Side-chain changes in a minibinder against NADH:ubiquinone oxidoreductase

A tyrosine on one of the target's helices stands out at this site, touched by both helices of the binder and the loop between them. The target is NADH:ubiquinone oxidoreductase from Pseudomonadaceae, possibly just one domain of it. All structures and binding outcomes here are computed, not measured.

Target sequence: MRTIRYALILVPFFLLANNPAFAGACLIESDDDQLPIRLCQQNMTIPDNLFHDSFCQPQIPERSFSITEVESCPAGAYGVCVGARTEGVGYQQSIYYYSDADDAKYLQVYCEDVSDGEWQVPAQ

Starting binder, 65 residues: QEQEEEEEESEEEERLERIREFRRELREIVEKMMEEGGDYDEERKEKIQTKVEIQNGFPVNLAAQ

In silico complex, binder last:
Amino acid sequence: MRTIRYALILVPFFLLANNPAFAGACLIESDDDQLPIRLCQQNMTIPDNLFHDSFCQPQIPERSFSITEVESCPAGAYGVCVGARTEGVGYQQSIYYYSDADDAKYLQVYCEDVSDGEWQVPAQ
Amino acid sequence: QEQEEEEEESEEEERLERIREFRRELREIVEKMMEEGGDYDEERKEKIQTKVEIQNGFPVNLAAQ
């Protein structure tokens, strides 16, 4: 007996500040001043526990990150890769980039050619 | 029991090897993109590589398993 949770959310303008038990996005910031990273992953199709426990907890050798779970990614991105696919499995998320805007042309190529996502430049 | 432990170690080694291979593939992609753009800035390469590693759920791209 599995309930139709997203069917109950067909009225999106009812944003009564619900506190979801699970955040829909995570802001990832580097702790290393020598490698300033700031990006945000907005979940689309990743199972919630996998998103929170794995995608939002990057474990890259010799790197550490501060993770902030949020309902949606903040404004100010210079580019967004909408619907980026994970290699091998096709899970999708949107990636908002904030650090080092000069990287945008390469991230666009990666987004479109490797991740099968759509690159968008937010207004403002 | 001893055989089960060897099988678990072999499966973990295979998983780690797949992760290392995936990481090498990402590195090659980033290097090729930057070379085609005439960009040899190692610091930018490292920033871009870190960003794409993060977005692929690294090192826990275990969903591909």
């Amino acid at each position: 007996m599995r309930t139709i949770r997203y069917a109950l959310i067909l009225v999106p303008f009812f944003l009564l500040a619900n506190n979801p038990a699970f955040a829909g996005a995570c802001l990832i910031e580097s702790d290393d001043d020598q490698l300033p990273i700031r990006l945000c992953q907005q979940n689309m199709t990743i199972p919630d526990n996998l998103f929170h426990d794995s995608f939002c907890q990057p474990q890259i050798p010799e790197r550490s990150f501060s993770i902030t779970e949020v309902e949606s990614c903040p404004a100010g991105a210079y580019g967004v890769c909408v619907g980026a696919r994970t290699e091998g499995v096709g899970y999708q998320q949107s990636i908002y980039y904030y650090s080092d805007a000069d990287d945008a042309k390469y991230l666009q190529v990666y987004c479109e050619d490797v991740s099968d996502g759509e690159w968008q430049v937010p207004a403002q | 029991q001893e055989q089960e432990e060897e099988e678990e170690e072999s499966e973990e080694e295979e998983r780690l090897e797949r992760i290392r291979e995936f990481r090498r593939e990402l590195r090659e992609i980033v290097e090729k993109m930057m070379e085609e753009g005439g960009d040899y800035d190692e610091e930018r390469k490292e920033k871009i590589q870190t960003k794409v590693e993060i977005q692929n759920g690294f090192p826990v791209n275990l969903a591909a398993q």

That tyrosine is the target's Tyr106. The binder's first helix lies against it and Tyr110, while the second runs past Asp103 and across hydrophobic strand residues before ending in a loop. Each variant is made from, and compared with, the working design, meaning the best so far.

1. Once E43D is introduced, the predicted interaction weakens. Glu43, in the binder's second helix, only grazes the target's Gln34, and the shorter aspartate makes no lasting contact. So small a loss explains little, though aspartate's poorer fit in helices may contribute.

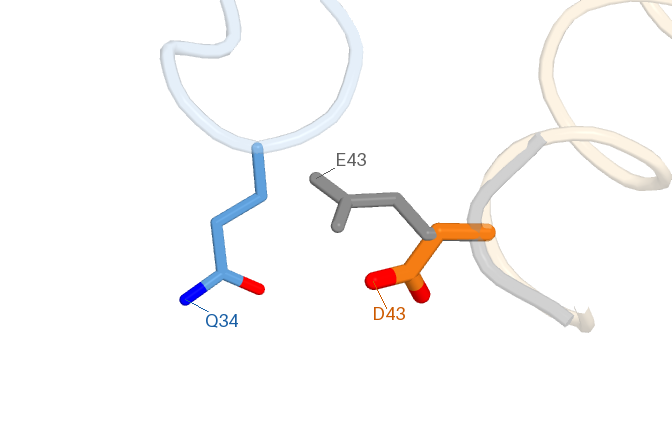
E43D near the target's Gln34, with the old side chain in gray, the new one in orange and target residues in blue. Each close-up shows one of several predicted models, with close polar atoms joined by dashes; the text follows the consensus of the predictions, so the two can differ.

2. The N61R variant is predicted to bind worse. Asn61, in the binder's final loop, brushes the target's Thr86, Glu87 and Val89, whereas arginine forms a salt bridge with Glu87. Contacts are gained elsewhere too, leaving the decline unexplained.

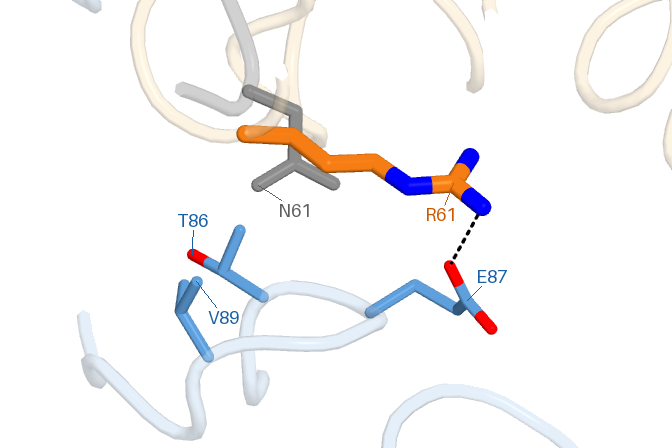
N61R with the target's Thr86, Glu87 and Val89.

3. The sequence containing K51M is expected to bind more tightly. Lys51, in the second helix, lies among the target's Ile37, Leu39, Tyr97 and Leu107, with hydrogen bonds to Tyr78 and the Ser99 backbone and a salt bridge to Asp103. Methionine keeps the nonpolar contacts and drops the polar ones, while the binder's Lys47 picks up a bridge to Asp103. The pocket probably suits a neutral chain because burying a charge means stripping away its water. K51M joins the working design.

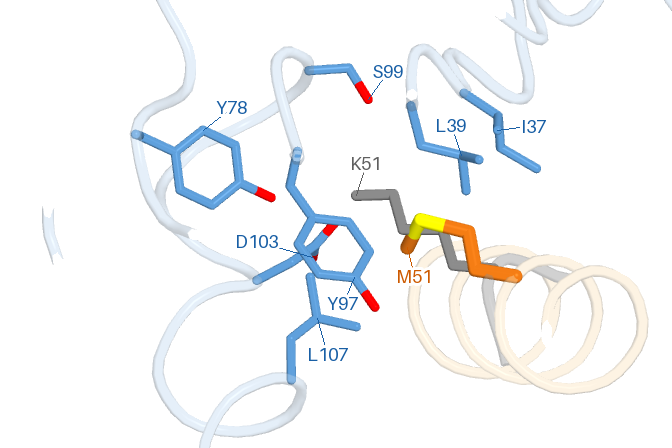
K51M among the target's Ile37, Leu39, Tyr78, Tyr97, Ser99, Asp103 and Leu107.

4. With L16R and G37L together, the modelled interaction weakens. Both sit in the first helix. Position 16 stays clear of the target, while Leu37 rests against the target's Tyr106, which glycine hardly reaches. That added contact doesn't account for a loss, and this pair cannot tell us which change is responsible.

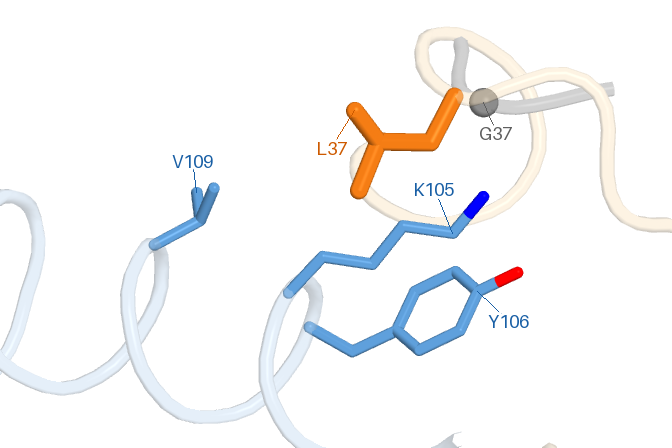
G37L with the target's Lys105, Tyr106 and Val109.

5. For the L16R and K47R variant, predicted binding is far worse. Position 16 again stays off the target. In the second helix, Arg47 keeps lysine's salt bridges to the target's Asp100 and Asp103 and its contacts with Leu35 and Pro36, but trades Ile37 for closer contact with Asp100. The binder's Asp39 also rearranges its hydrogen bonding to Tyr106. These shifts seem too modest to explain the drop.

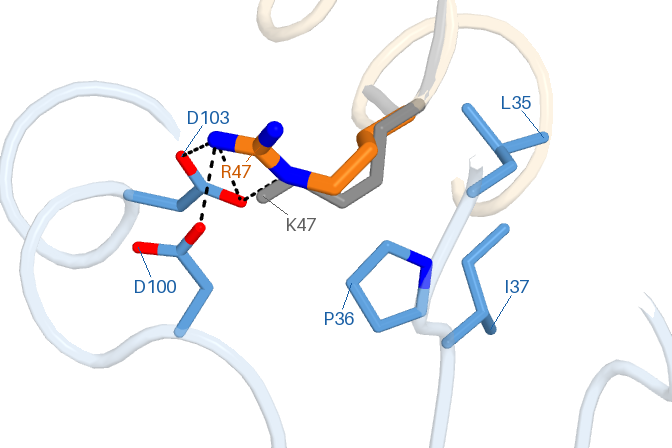
K47R with the target's Leu35, Pro36, Ile37, Asp100 and Asp103.

6. The sequence containing I19N and G37L is predicted to bind more tightly. Position 19, in the first helix, has no stable target contact before or after. Leu37 now covers both Tyr106 and Val109 of the target, and the binder's Leu62 gains contact with the target's Leu50. Leucine plausibly fills space that glycine leaves empty, but G37L also appears in the weaker variant 4, so neither change earns the credit alone. Both are carried forward.

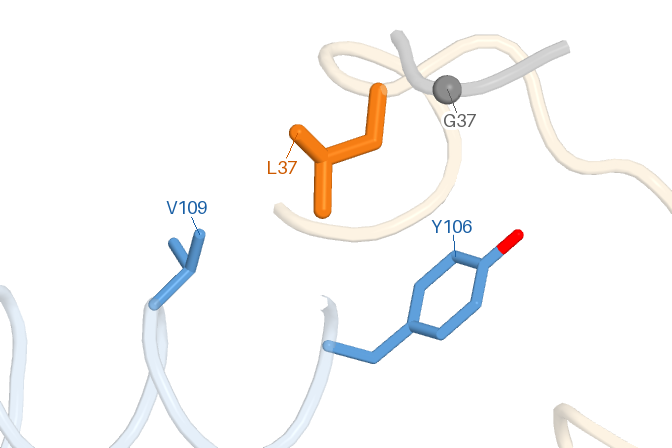
G37L with the target's Tyr106 and Val109.

7. Introducing G57S and F58H weakens the computed interaction. In the final loop, Ser57 skims the target's Ser54 and Phe55 as glycine does, and also grazes Pro58. Phe58 lies along the target's Gln59, Ile60 and Pro61, but histidine moves over to Leu50, Phe55, Val89 and Tyr91. The loop appears to rearrange, and the binder's first helix loses contacts with Glu87, Val109 and Val114.

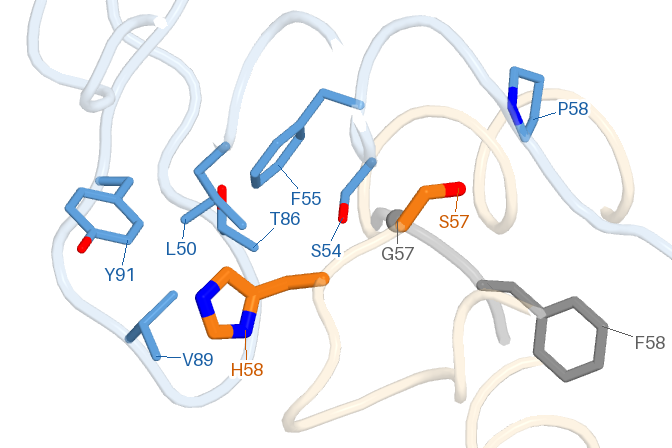
G57S and F58H with the target's Leu50, Ser54, Phe55, Pro58, Val89 and Tyr91, the old binder laid onto the new pose.

8. The variant with G57S alone is predicted to bind worse. Serine settles against the target's Pro58 in place of glycine's faint contacts with Ser54 and Phe55, and the same first-helix contacts disappear as in variant 7. Glycine may allow a backbone turn at the end of the second helix that serine adopts less easily.

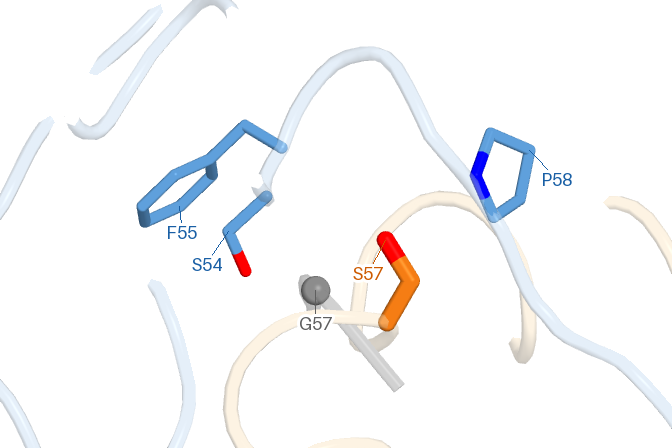
G57S with the target's Ser54, Phe55 and Pro58.

9. Adding L16R and K47R to the current working design leaves expected binding about the same. Arg16 is away from the interface, and Arg47 again keeps both salt bridges while letting go of the target's Ile37. The local contacts match variant 5, so they don't explain the different outcome, which may depend on the binder's Asn19 and Leu37. Neither new change is kept.

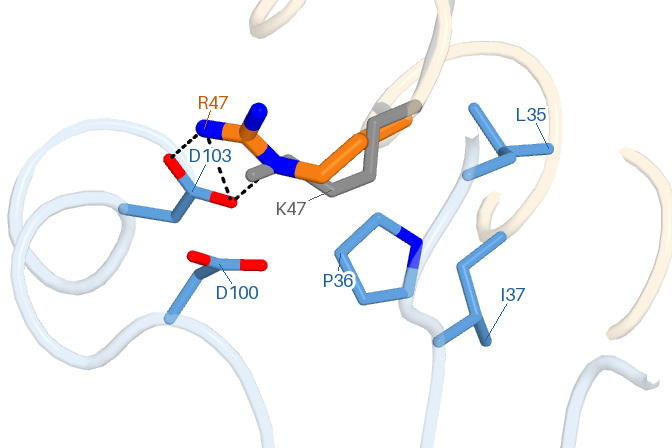
K47R beside the target's Leu35, Pro36, Ile37, Asp100 and Asp103.

10. Once V52L and L62M are introduced, the predicted interaction persists largely unaltered. Leu52, in the second helix, meets the target's Tyr110 just as valine does. In the final loop, Leu62 touches the target's Leu50, Phe55, Thr86, Val89 and Tyr91, whereas methionine only brushes Glu87. Either that patch contributes little, or new first-helix contacts with Tyr110 and Lys105 compensate. The working design stays.

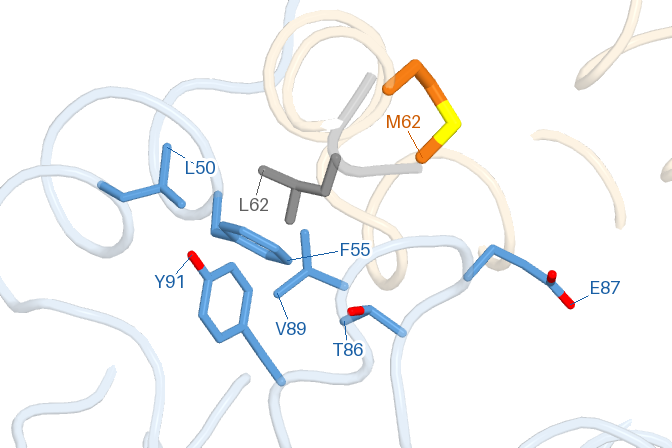
L62M with the target's Leu50, Phe55, Thr86, Glu87, Val89 and Tyr91.

11. For the F58M variant, modelled binding is about the same. The ring's contacts with the target's Gln59, Ile60 and Pro61 give way to a backbone-to-backbone hydrogen bond with Gln59. An aromatic side chain seems dispensable here, but with no gain, Phe58 stays.

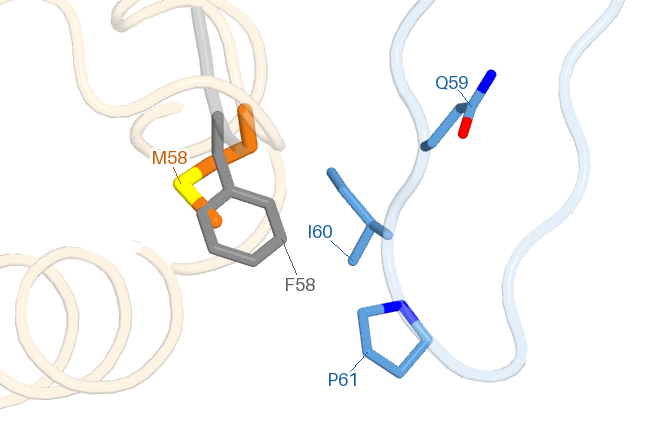
F58M with the target's Gln59, Ile60 and Pro61.

12. The sequence containing E46Y is expected to bind about as tightly. Glu46, in the second helix, touches the target's Leu35 and forms a salt bridge with Arg63. Tyrosine keeps Leu35, lies against Arg63 and hydrogen-bonds to it. Reaching these residues may matter more than carrying a charge. Glu46 is retained.

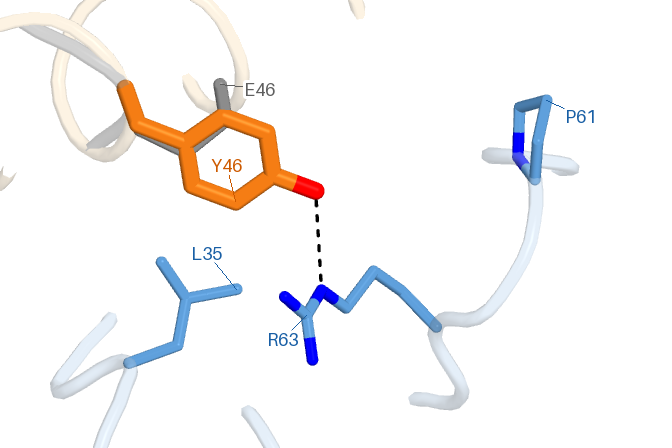
E46Y with the target's Leu35, Pro61 and Arg63.

13. With D39I and N56L, the predicted interaction weakens sharply. In the loop between the helices, Ile39 still touches the target's Tyr106 but lacks aspartate's hydrogen bond to it. Asn56, ending the second helix, hydrogen-bonds to the target's Tyr110 and Glu87 backbone, while leucine only grazes Phe55, Thr86 and Tyr110. Losing these polar anchors is a likely cause, though their shares can't be separated.

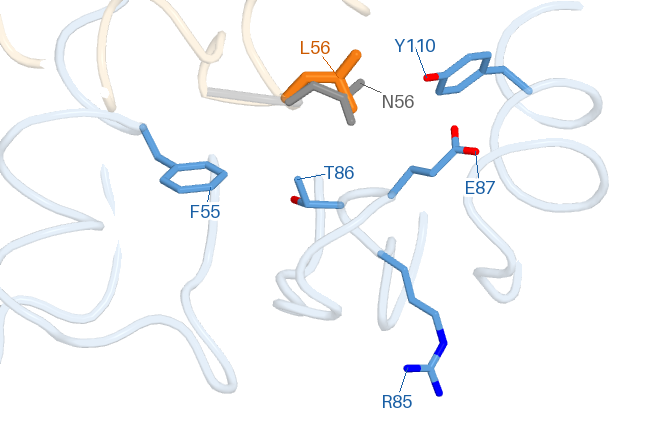
N56L with the target's Phe55, Arg85, Thr86, Glu87 and Tyr110.

14. The F22L and R44K variant is predicted to bind worse. Position 22, in the first helix, scarcely reaches the target's Glu87 with either side chain. In the second helix, Lys44 preserves arginine's salt bridge to the target's Asp103 and its contact with Tyr106. The contacts offer no clear explanation, and either change could be responsible.

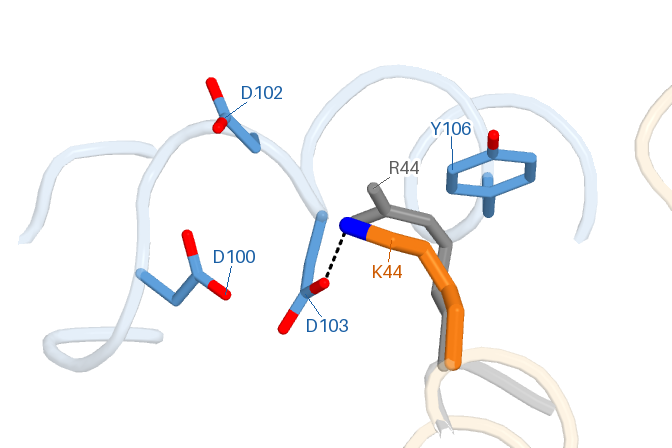
R44K with the target's Asp100, Asp102, Asp103 and Tyr106.

15. The sequence containing R44Y is expected to bind more loosely. Tyrosine still meets the target's Tyr106 but cannot make the salt bridge to Asp103. A positive charge probably suits this acidic patch, although variant 14 shows that keeping the bridge doesn't guarantee the same predicted binding.

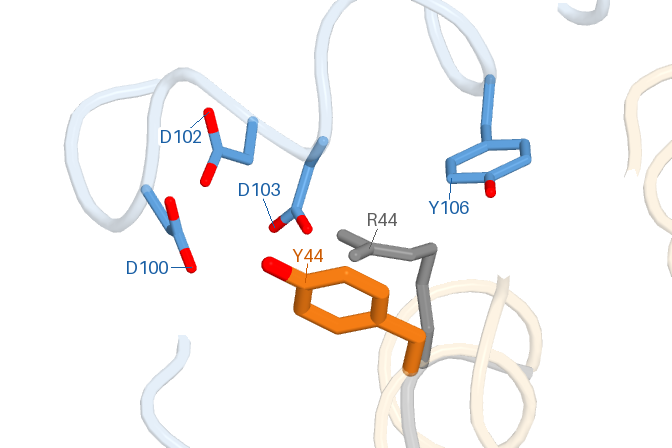
R44Y with the target's Asp100, Asp102, Asp103 and Tyr106.

16. Once E46D and N56L are introduced, the computed interaction weakens. The shorter Asp46 hardly reaches the target's Leu35 and Arg63 and loses the salt bridge. Leu56 again forfeits the hydrogen bonds to Glu87 and Tyr110. Both variants containing N56L decline, which suggests asparagine matters, but that change is never tested alone.

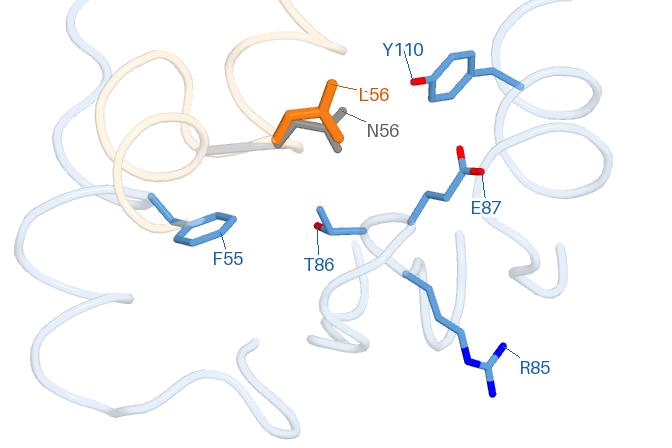
N56L beside the target's Phe55, Arg85, Thr86, Glu87 and Tyr110.

The best design overall is variant 6, carrying I19N, G37L and K51M. It is predicted to bind better than the starting design, with a confidently modelled interface.

Final binder: QEQEEEEEESEEEERLERNREFRRELREIVEKMMEELGDYDEERKEKIQTMVEIQNGFPVNLAAQ

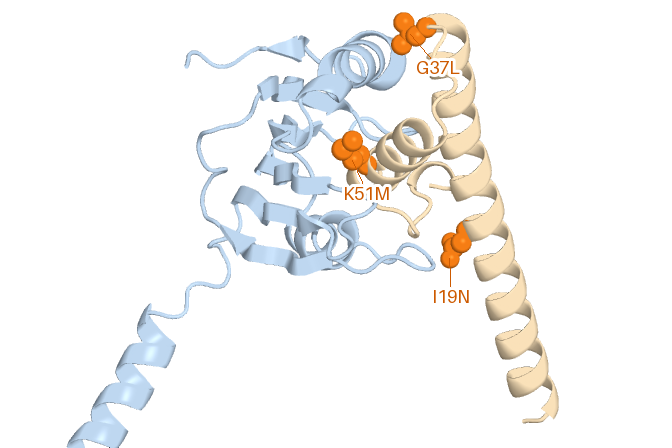
The whole final complex, with the target in pale blue, the binder in pale orange and the side chains that differ from the start as orange spheres.

For this target, the predictions most clearly favor a neutral, flexible hydrophobic side chain at binder position 51, where methionine sits among the target's Ile37, Leu39, Tyr97 and Leu107. The binder's Thr50 and Ile54 extend that contact across the strands, and its Gln55 hydrogen-bonds to Gln93 and Tyr97, though none of the three is varied. Against the target's Tyr106, Val109 and Tyr110, the best design places hydrophobic residues at 33, 37, 48 and 52, with Leu37 helping only as part of a pair with Asn19.

Around that core, the predictions favor arginine at binder position 44 and a positive charge at 47, facing the target's Asp103 and Asp100. They also favor glycine at 57, a side chain at 46 long enough to reach the target's Arg63 and, on evidence from paired changes, hydrogen-bonding residues at 39 and 56. Positions 58 and 62 tolerate methionine. They argue against burying lysine at 51, shortening the glutamates at 43 and 46, putting arginine at 61 and replacing the polar anchors with hydrophobic side chains.